A nanobody against a YCII-related domain

The surface that this nanobody covers on its target, a YCII-related domain-containing protein from Bacteroidota, is a helical stretch of methionines, phenylalanines and glutamates, together with the neighbouring strands and loops. All structures and outcomes here are computed from models of the interface, not measured.

Target sequence: MKAVVFYEHADAPMEKFMEVFPKHEIFEADFIKSGKVLGSGAFSNPGEGVMAIFVNKEAAEEFVKGDPFVLAGLVAKVTVREWDDELM

Starting binder sequence: EVQLVESGGGVVQPGGSLRLSCAASGFTISDYPMYWYRQAAGIERELIASIFDDGGIKYVDSVKGRFTISRDNSENTMYLQMNSLRAEDTGLYYCAALNPNRSLLSSSGVYWGQGTLVTVSS

Predicted starting complex, target first:
């Protein structure tokens, strides 16, 4: 069963996000290479945050635990939900 | 379409100077926070200088006093003046612009140039 992760960013200085951003990119690239991520992106309204789709809940939880944005305190809220994809 | 094109990289001796340019198209640079990063071989890009849309400027300690970020709004171009260059300044230099209408947690909110190579060697 696939899993969906939602992030809402913290109220933190913009430059803190930009300092951490390169580490996040490398971390995400490793998950993409391993085939654990099926989709990733931001909602069109900036305040609505981002979501990513993972092959299973284990992959999603591993990503959240290691994400440099999460470790740096730049994600105020993380939601993980299992999702039964009827079309993918 | 947004584009950022870096230029001005090259080979220079320690203690030398270079001026990097970041020519922007598809947006007005004074409306966007803009940044210089550098990347040494085998590591992630390091943020080294910032110029905010209100004109505020920030540097990391390793370049403070040696590097100067600026922009020329009439040319829609950001600059990095690099003085007193050291061997550890060798790397690929990228400019970036932050789209304020995108999430800070998304790679789609950051526009990157292709990079320009700076080599500091004796």
């Amino acid at each position: 069963m696939k899993a969906v992760v939602f992030y809402e960013h913290a109220d933190a200085p913009m430059e803190k996000f930009m300092e951490v951003f390169p580490k996040h990119e490398i971390f995400e690239a490793d998950f993409i290479k391993s085939g654990k991520v099926l989709g990733s992106g931001a909602f069109s309204n900036p305040g609505e945050g981002v979501m990513a789709i993972f092959v299973n809940k284990e992959a999603a939880e591993e990503f959240v635990k290691g994400d440099p944005f999460v470790l740096a305190g730049l994600v105020a809220k993380v939601t993980v939900r299992e999702w039964d994809d009827e079309l993918m | 379409e947004v584009q950022l094109v870096e230029s001005g990289g090259g080979v220079v001796q320690p203690g030398g100077s270079l001026r990097l340019s970041c020519a922007a198209s598809g947006f007005t640079i004074s409306d966007y926070p803009m940044y210089w990063y550098r990347q040494a071989a085998g590591i992630e890009r390091e943020l080294i200088a910032s110029i905010f849309d209100d004109g505020g400027i920030k540097y990391v300690d390793s370049v403070k006093g040696r590097f100067t970020i600026s922009r020329d709004n009439s040319e829609n171009t950001m600059y990095l003046q690099m003085n007193s260059l050291r061997a550890e300044d060798t790397g690929l230099y990228y400019c970036a612009a932050l789209n304020p209408n995108r999430s800070l947690l998304s790679s789609s909110g950051v526009y990157w140039g292709q990079g320009t190579l700076v080599t500091v060697s004796s």

At the start, binder residues Tyr35, Tyr37, Leu47, Leu98 and Val110 gather around the target's Met18. Leu105, in the binder's third complementarity-determining region (CDR3), lies against a largely nonpolar patch formed by target Tyr7, His9, Phe17, Val50, Phe69 and Val75. Each candidate is made by mutating the best binder so far, the incumbent, and is compared with it.

With Ser103 to Asp and Leu104 to Ile, both in CDR3, binding is expected to increase relative to the starting design. Where serine only grazes the target, Asp103 rests against its Gly49 and Val50 and hydrogen-bonds to the Gly49 backbone. Ile104 keeps the contact with target Phe17 and adds His9, while binder Ser107 and Trp112 gain hydrogen bonds to target Glu28 and Glu25, respectively. The loop seems better seated, though neither mutation can be credited alone. Both are carried forward.

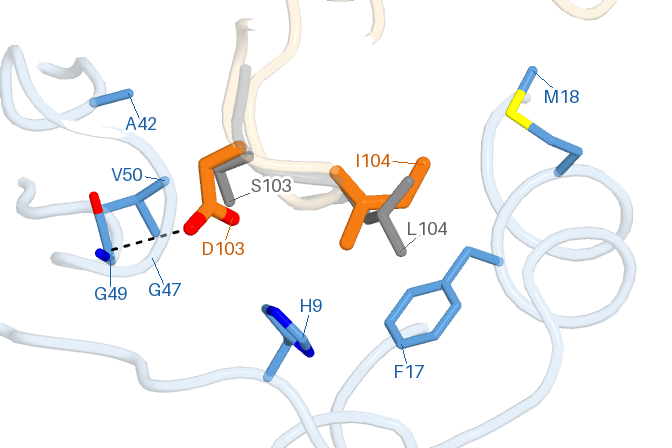
Ser103 to Asp and Leu104 to Ile near target His9, Phe17, Gly49 and Val50, with old side chains gray, new ones orange and target residues blue. Only one of the repeated predictions is pictured each time, with dashes for its possible hydrogen bonds; the description keeps to bonds found in a majority of the models.

All told, the candidate with Asn101 to Trp and Ile104 to Trp is predicted to bind more weakly. In CDR3, Trp101 only brushes target Pro46, as asparagine does. Trp104 adds target Met14, but the hydrogen bonds from binder Asp103 and Ser107 disappear, suggesting that the bulky rings unsettle the loop.

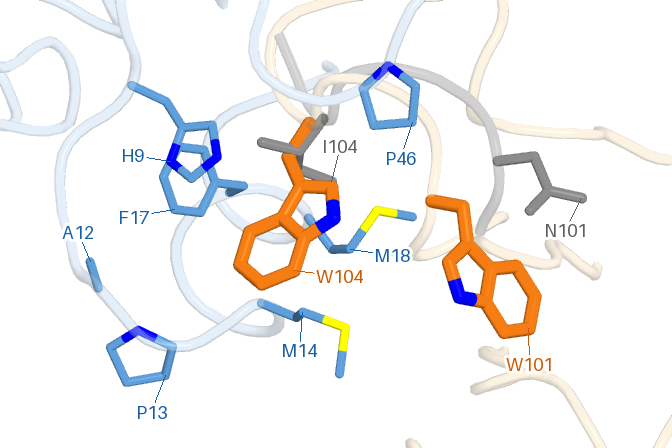
Asn101 to Trp and Ile104 to Trp, with target His9, Met14, Phe17 and Pro46.

Calculations indicate that Lys58 to Val in CDR2, paired with Leu105 to Ile, disfavors complex formation. Val58 scarcely reaches target Glu15 and lacks lysine's complementary charge. Ile105 keeps most of leucine's partners but loses target Val75. Either change could be responsible, and a new salt bridge between binder Glu44 and target Lys23 does not compensate.

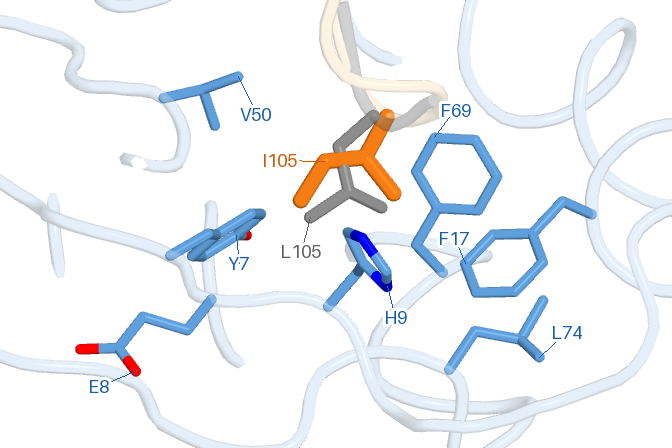
Leu105 to Ile, with target Tyr7, His9, Phe17, Val50 and Phe69.

Once Tyr35 to Thr in CDR1 and Val110 to Ile in CDR3 are made, binding is expected to decrease. Thr35 still touches target Met18, whereas Ile110 gives it up and keeps only target Phe21. Binder Ser107 also loses its hydrogen bond. Thinner cover over the methionine is a plausible cause.

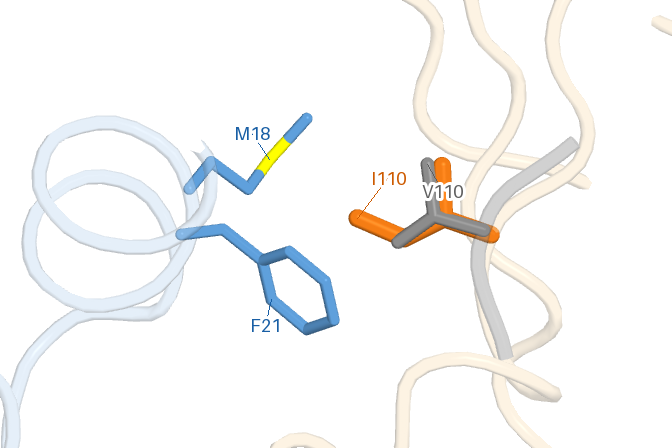
Val110 to Ile, with target Met18 and Phe21.

Taken together, Tyr35 to Val and Leu105 to Val give weaker predicted binding. Val35 hardly reaches target Met18, and Val105 loses target Tyr7, His9 and Val75. The hydrogen bonds from binder Ser107 and Trp112 go as well. Valine is suitably nonpolar but appears too short to fill these spaces.

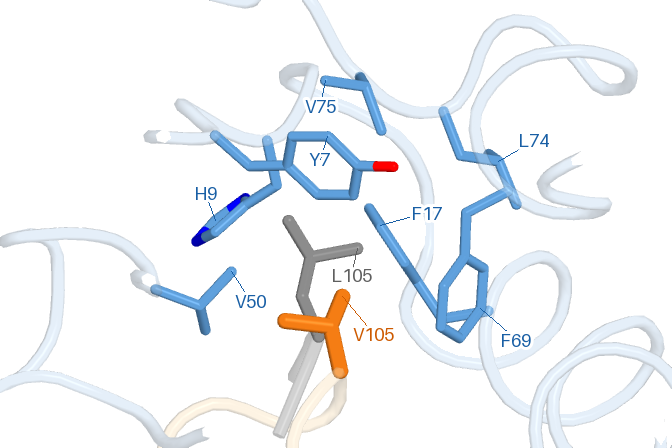
Leu105 to Val, with target Tyr7, His9, Phe17 and Val75.

By calculation, Leu105 to Phe with Ser108 to Gly is neutral toward complex formation, and the incumbent stays. Phe105 meets the same patch as leucine and adds a hydrogen bond from its backbone to target His24, while position 108 of CDR3 has no lasting contact in either form. Changes elsewhere may cancel: binder Ile104 touches more of the target, but Pro33 and Leu98 touch less.

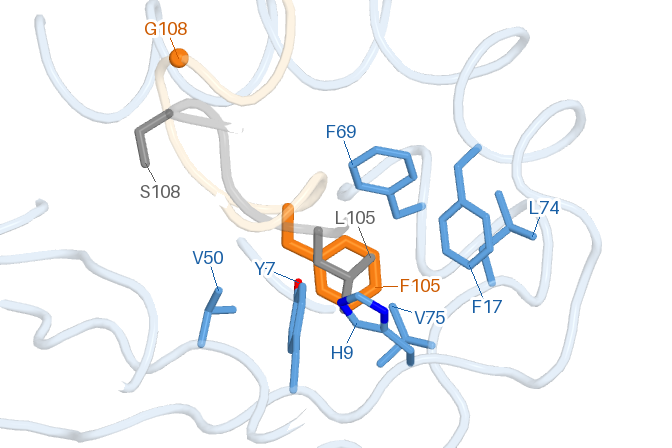
Leu105 to Phe and Ser108 to Gly, with target Tyr7, Phe17 and Phe69.

With Tyr35 to Lys alone, binding is expected to fall sharply. Tyrosine lies against target Met18, but the lysine variant cannot be placed reliably on the target, so its contacts are unknown. One reasonable inference is that a charge is costly to bury beside a methionine.

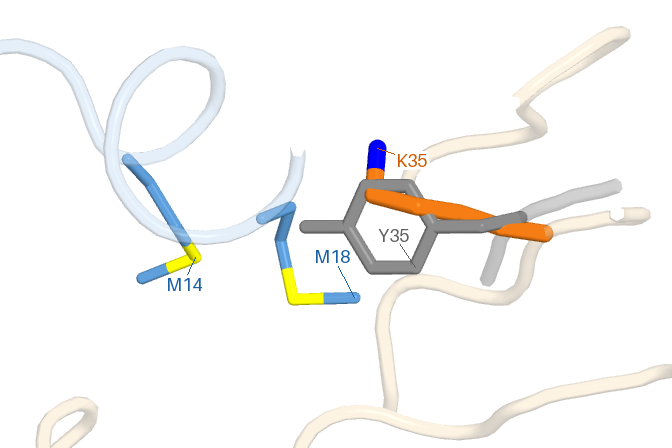
Tyr35 to Lys, with target Met14 and Met18.

Overall, the Leu98 to Val candidate is predicted to bind no differently, and it is set aside. The shorter CDR3 side chain still reaches target Met14 and Met18. Around it, binder Ile104 replaces Pro33 against target Met14, and binder Ser107 loses its hydrogen bond. A smaller aliphatic group seems sufficient here.

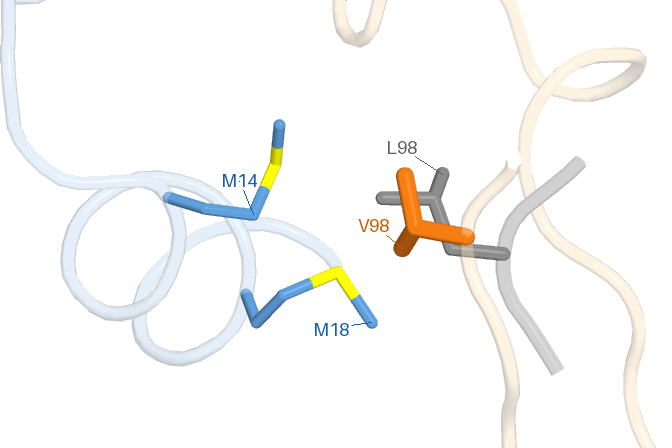
Leu98 to Val, with target Met14 and Met18.

Calculations show Ser107 to Lys, in CDR3, neither helping nor hindering complex formation, so it is not kept. Lysine replaces the hydrogen bond to target Glu28 with a salt bridge and leans on target Phe21. The cost of desolvating the charges and ordering a flexible side chain may offset these gains.

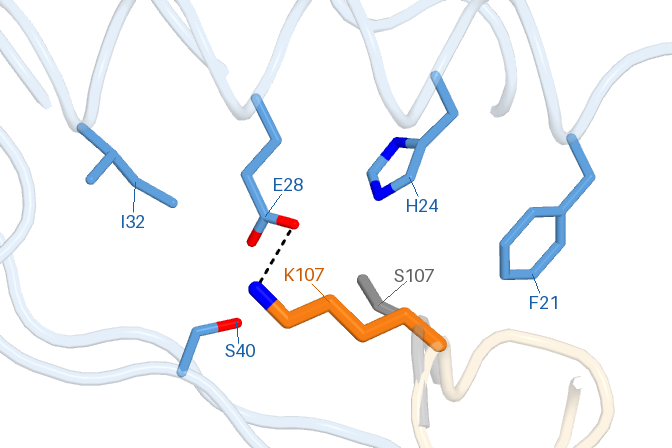
Ser107 to Lys, with target Phe21, His24 and Glu28.

Once Tyr35 to Trp is introduced, binding is expected to stay level with the incumbent, which remains in place. The larger ring keeps target Met18, adds Met14 and hydrogen-bonds to Glu15. However, binder Leu98 loses target Met18 and binder Ser107 loses target Glu28, which may balance the account.

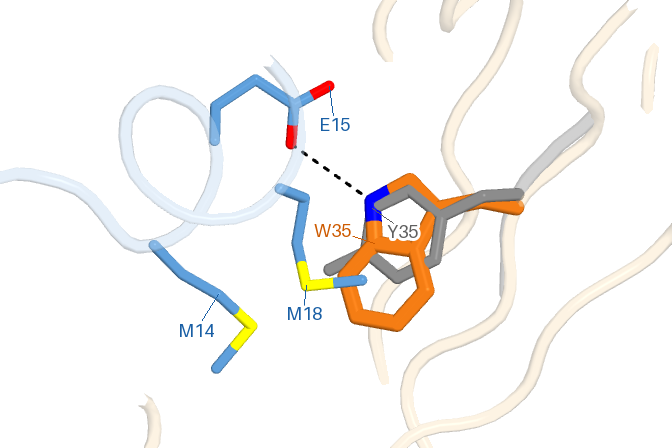
Tyr35 to Trp, with target Met14, Glu15 and Met18.

On balance, the candidate with Asp103 to Leu and Leu105 to Tyr is modelled as binding more weakly. Leu103 trades target Gly49 and Val50 for Ala42, and its side chain cannot form aspartate's hydrogen bond. Tyr105 loses target Tyr7, Phe69 and Val75. Since phenylalanine retains those partners, the hydroxyl may suit the patch poorly, although the companion mutation clouds the comparison.

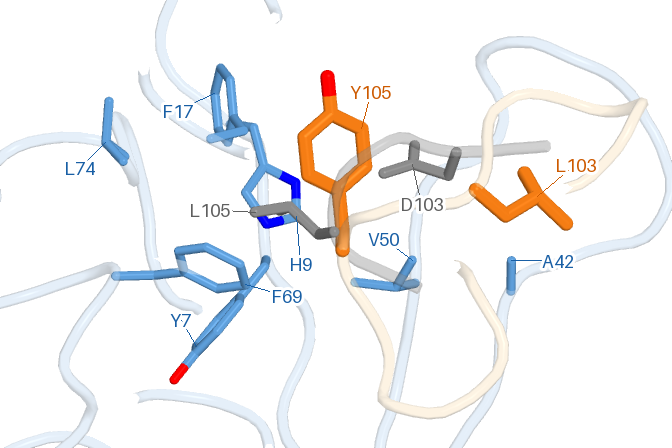
Asp103 to Leu and Leu105 to Tyr, with target Tyr7, Ala42, Val50 and Phe69.

Calculations indicate that Arg102 to Ile, in CDR3, favors complex formation, and this candidate becomes the incumbent. Arginine has no persistent partner, and isoleucine merely skims target Ala42. Binder Ser107 gains contact with target Phe21, while binder Asp103 loses its hydrogen bond to target Gly49. These contacts do not explain the improvement.

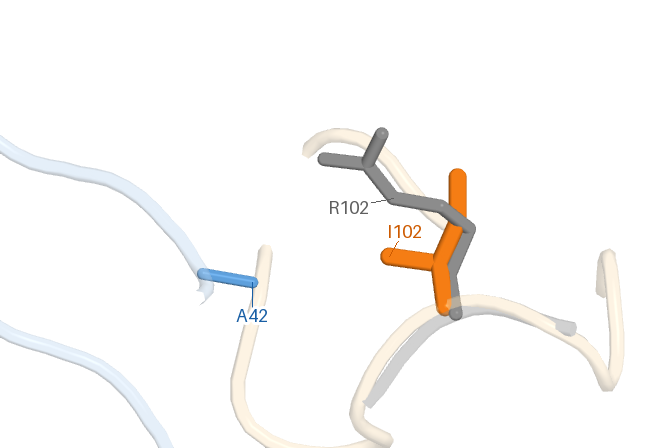
Arg102 to Ile, with target Ala42.

With Ser50 to Asn in CDR2, binding is expected to remain about level, and serine is retained. Its hydrogen bond to target Glu15 gives way to a glancing contact from asparagine. Binder Asp103 regains its bond to the target backbone, possibly in compensation.

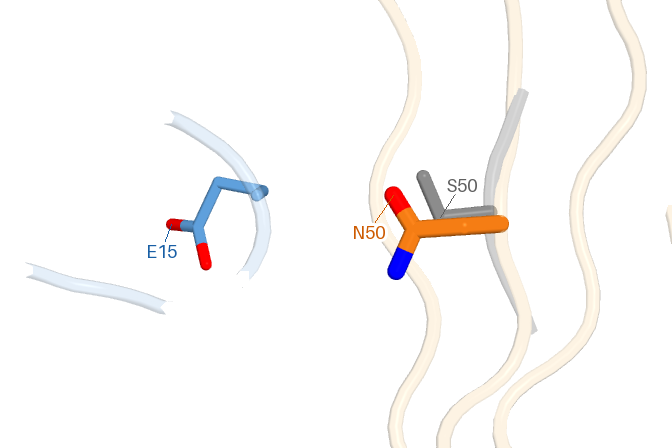
Ser50 to Asn, with target Glu15.

All told, Ser50 to Gly also leaves predicted binding much the same and is not adopted. Glycine has no side chain to offer target Glu15 and makes no stable contact. Together with the asparagine result, this suggests that serine's hydrogen bond contributes little.

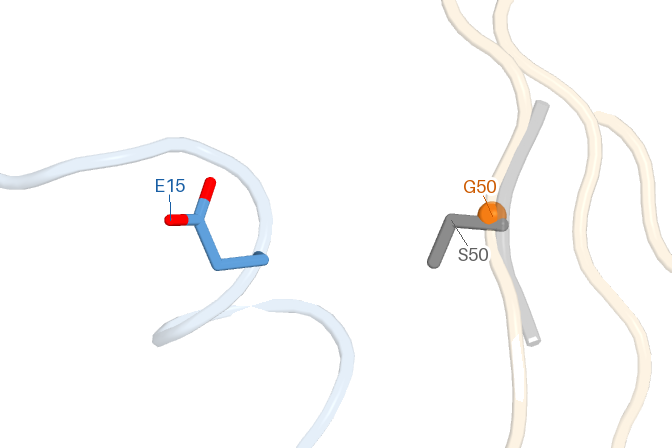
Ser50 to Gly, with target Glu15.

Ser106 to Gly, in CDR3, is calculated to be neutral toward complex formation, leaving the incumbent unchanged. Both residues sit at the very edge of contact with target Phe21, Ala42 and Val50, so removing the side chain probably sacrifices little.

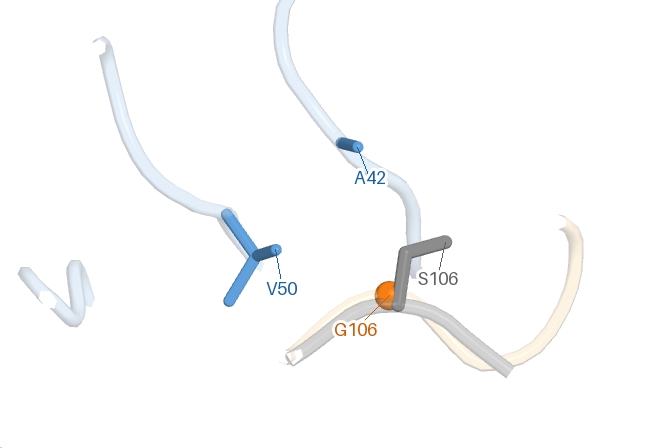
Ser106 to Gly, with target Ala42 and Val50.

When Tyr35 to Trp and Leu98 to Val are combined, binding is expected to increase, and both are carried forward. Trp35 extends beyond target Met18 to Met14 and Glu15, while Val98 withdraws from target Met14 and keeps Met18. Each mutation alone is neutral in the earlier incumbent, so the smaller valine may make room for the larger ring. Binder Ile102 is now present too, and its influence cannot be excluded.

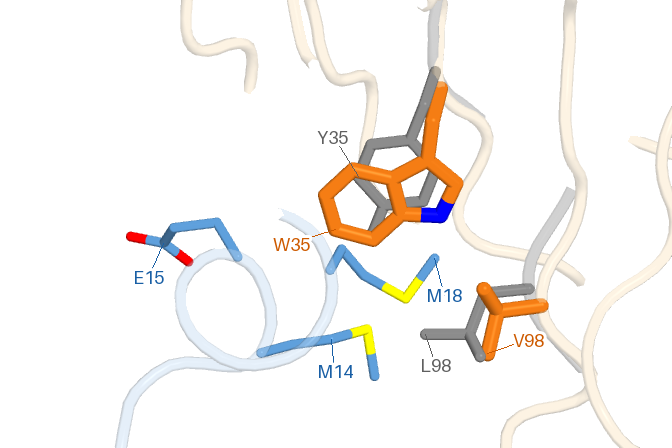
Tyr35 to Trp and Leu98 to Val, with target Met14, Glu15 and Met18.

Overall, Phe52 to Trp in CDR2 with Val98 to Tyr yields weaker predicted binding. Both new rings settle on target Met14, position 52 leaving target Glu15 and position 98 leaving target Met18. Binder Trp35 also loses its contact with that glutamate. The pattern suggests crowding among the large aromatic side chains.

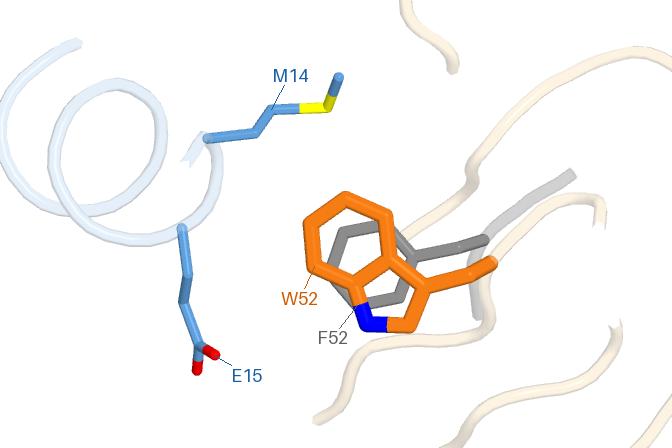
Phe52 to Trp, with target Met14 and Glu15.

Calculations indicate that Trp35 to Tyr with Leu105 to Phe disfavors complex formation. Tyr35 keeps target Met18 but loses Met14 and Glu15, and binder Pro33 also parts from target Met14. Phe105 retains all of leucine's partners. The smaller ring at position 35 is therefore the likelier cause, though this candidate does not isolate it.

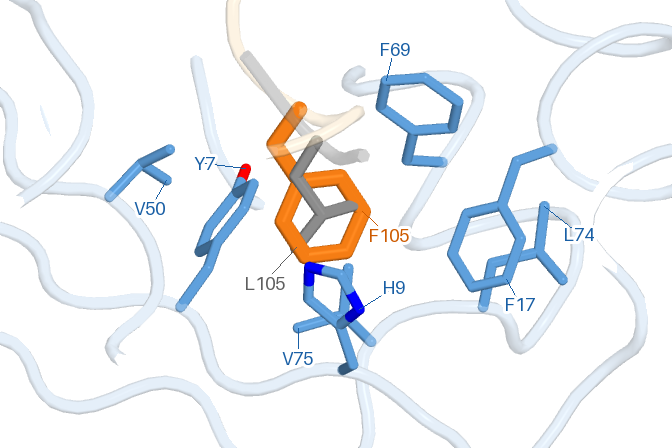
Leu105 to Phe, with target Tyr7, Phe17, Val50 and Phe69.

The best design overall carries Tyr35 to Trp, Leu98 to Val, Arg102 to Ile, Ser103 to Asp and Leu104 to Ile. It is predicted to bind far better than the starting nanobody, and its interface is modelled with confidence.

Final binder sequence: EVQLVESGGGVVQPGGSLRLSCAASGFTISDYPMWWYRQAAGIERELIASIFDDGGIKYVDSVKGRFTISRDNSENTMYLQMNSLRAEDTGLYYCAAVNPNIDILSSSGVYWGQGTLVTVSS

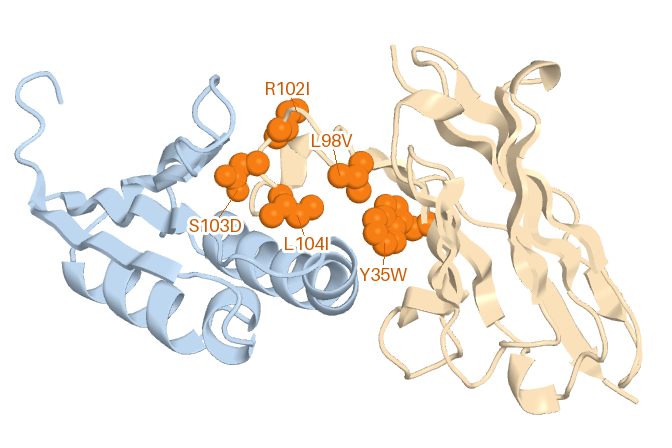
The whole final complex, with the target pale blue, the binder pale orange and side chains that differ from the start as orange spheres.

The predictions favor a binder that covers two largely nonpolar areas of this target. Around target Met14 and Met18, they favor a large aromatic at binder position 35 paired with a compact aliphatic at 98, supported by binder Pro33, Tyr37, Leu47 and Val110. On the patch around target Phe17, Val50 and Phe69, they favor leucine at binder position 105, where phenylalanine reaches the same partners with no evident advantage. Beside it, the preferred CDR3 has Asp103 and Ile104, introduced together, and Ile102, whose benefit is unexplained.

Polar contacts border these areas: binder Lys58 pairs with target Glu15, binder Glu44 with target Lys23, and binder Trp112 with target Glu25. Their separate worth is untested, and the changes tried at binder positions 50, 106 and 107 make little predicted difference.

The clearest thing to avoid is lysine at binder position 35. With less certainty, because the mutations come in pairs, the predictions also disfavor small residues at 35, isoleucine, valine or tyrosine at 105, and added aromatic bulk at 52 and 98 or at 101 and 104. They favor nonpolar side chains sized to fit both the target and their neighbours in the binder.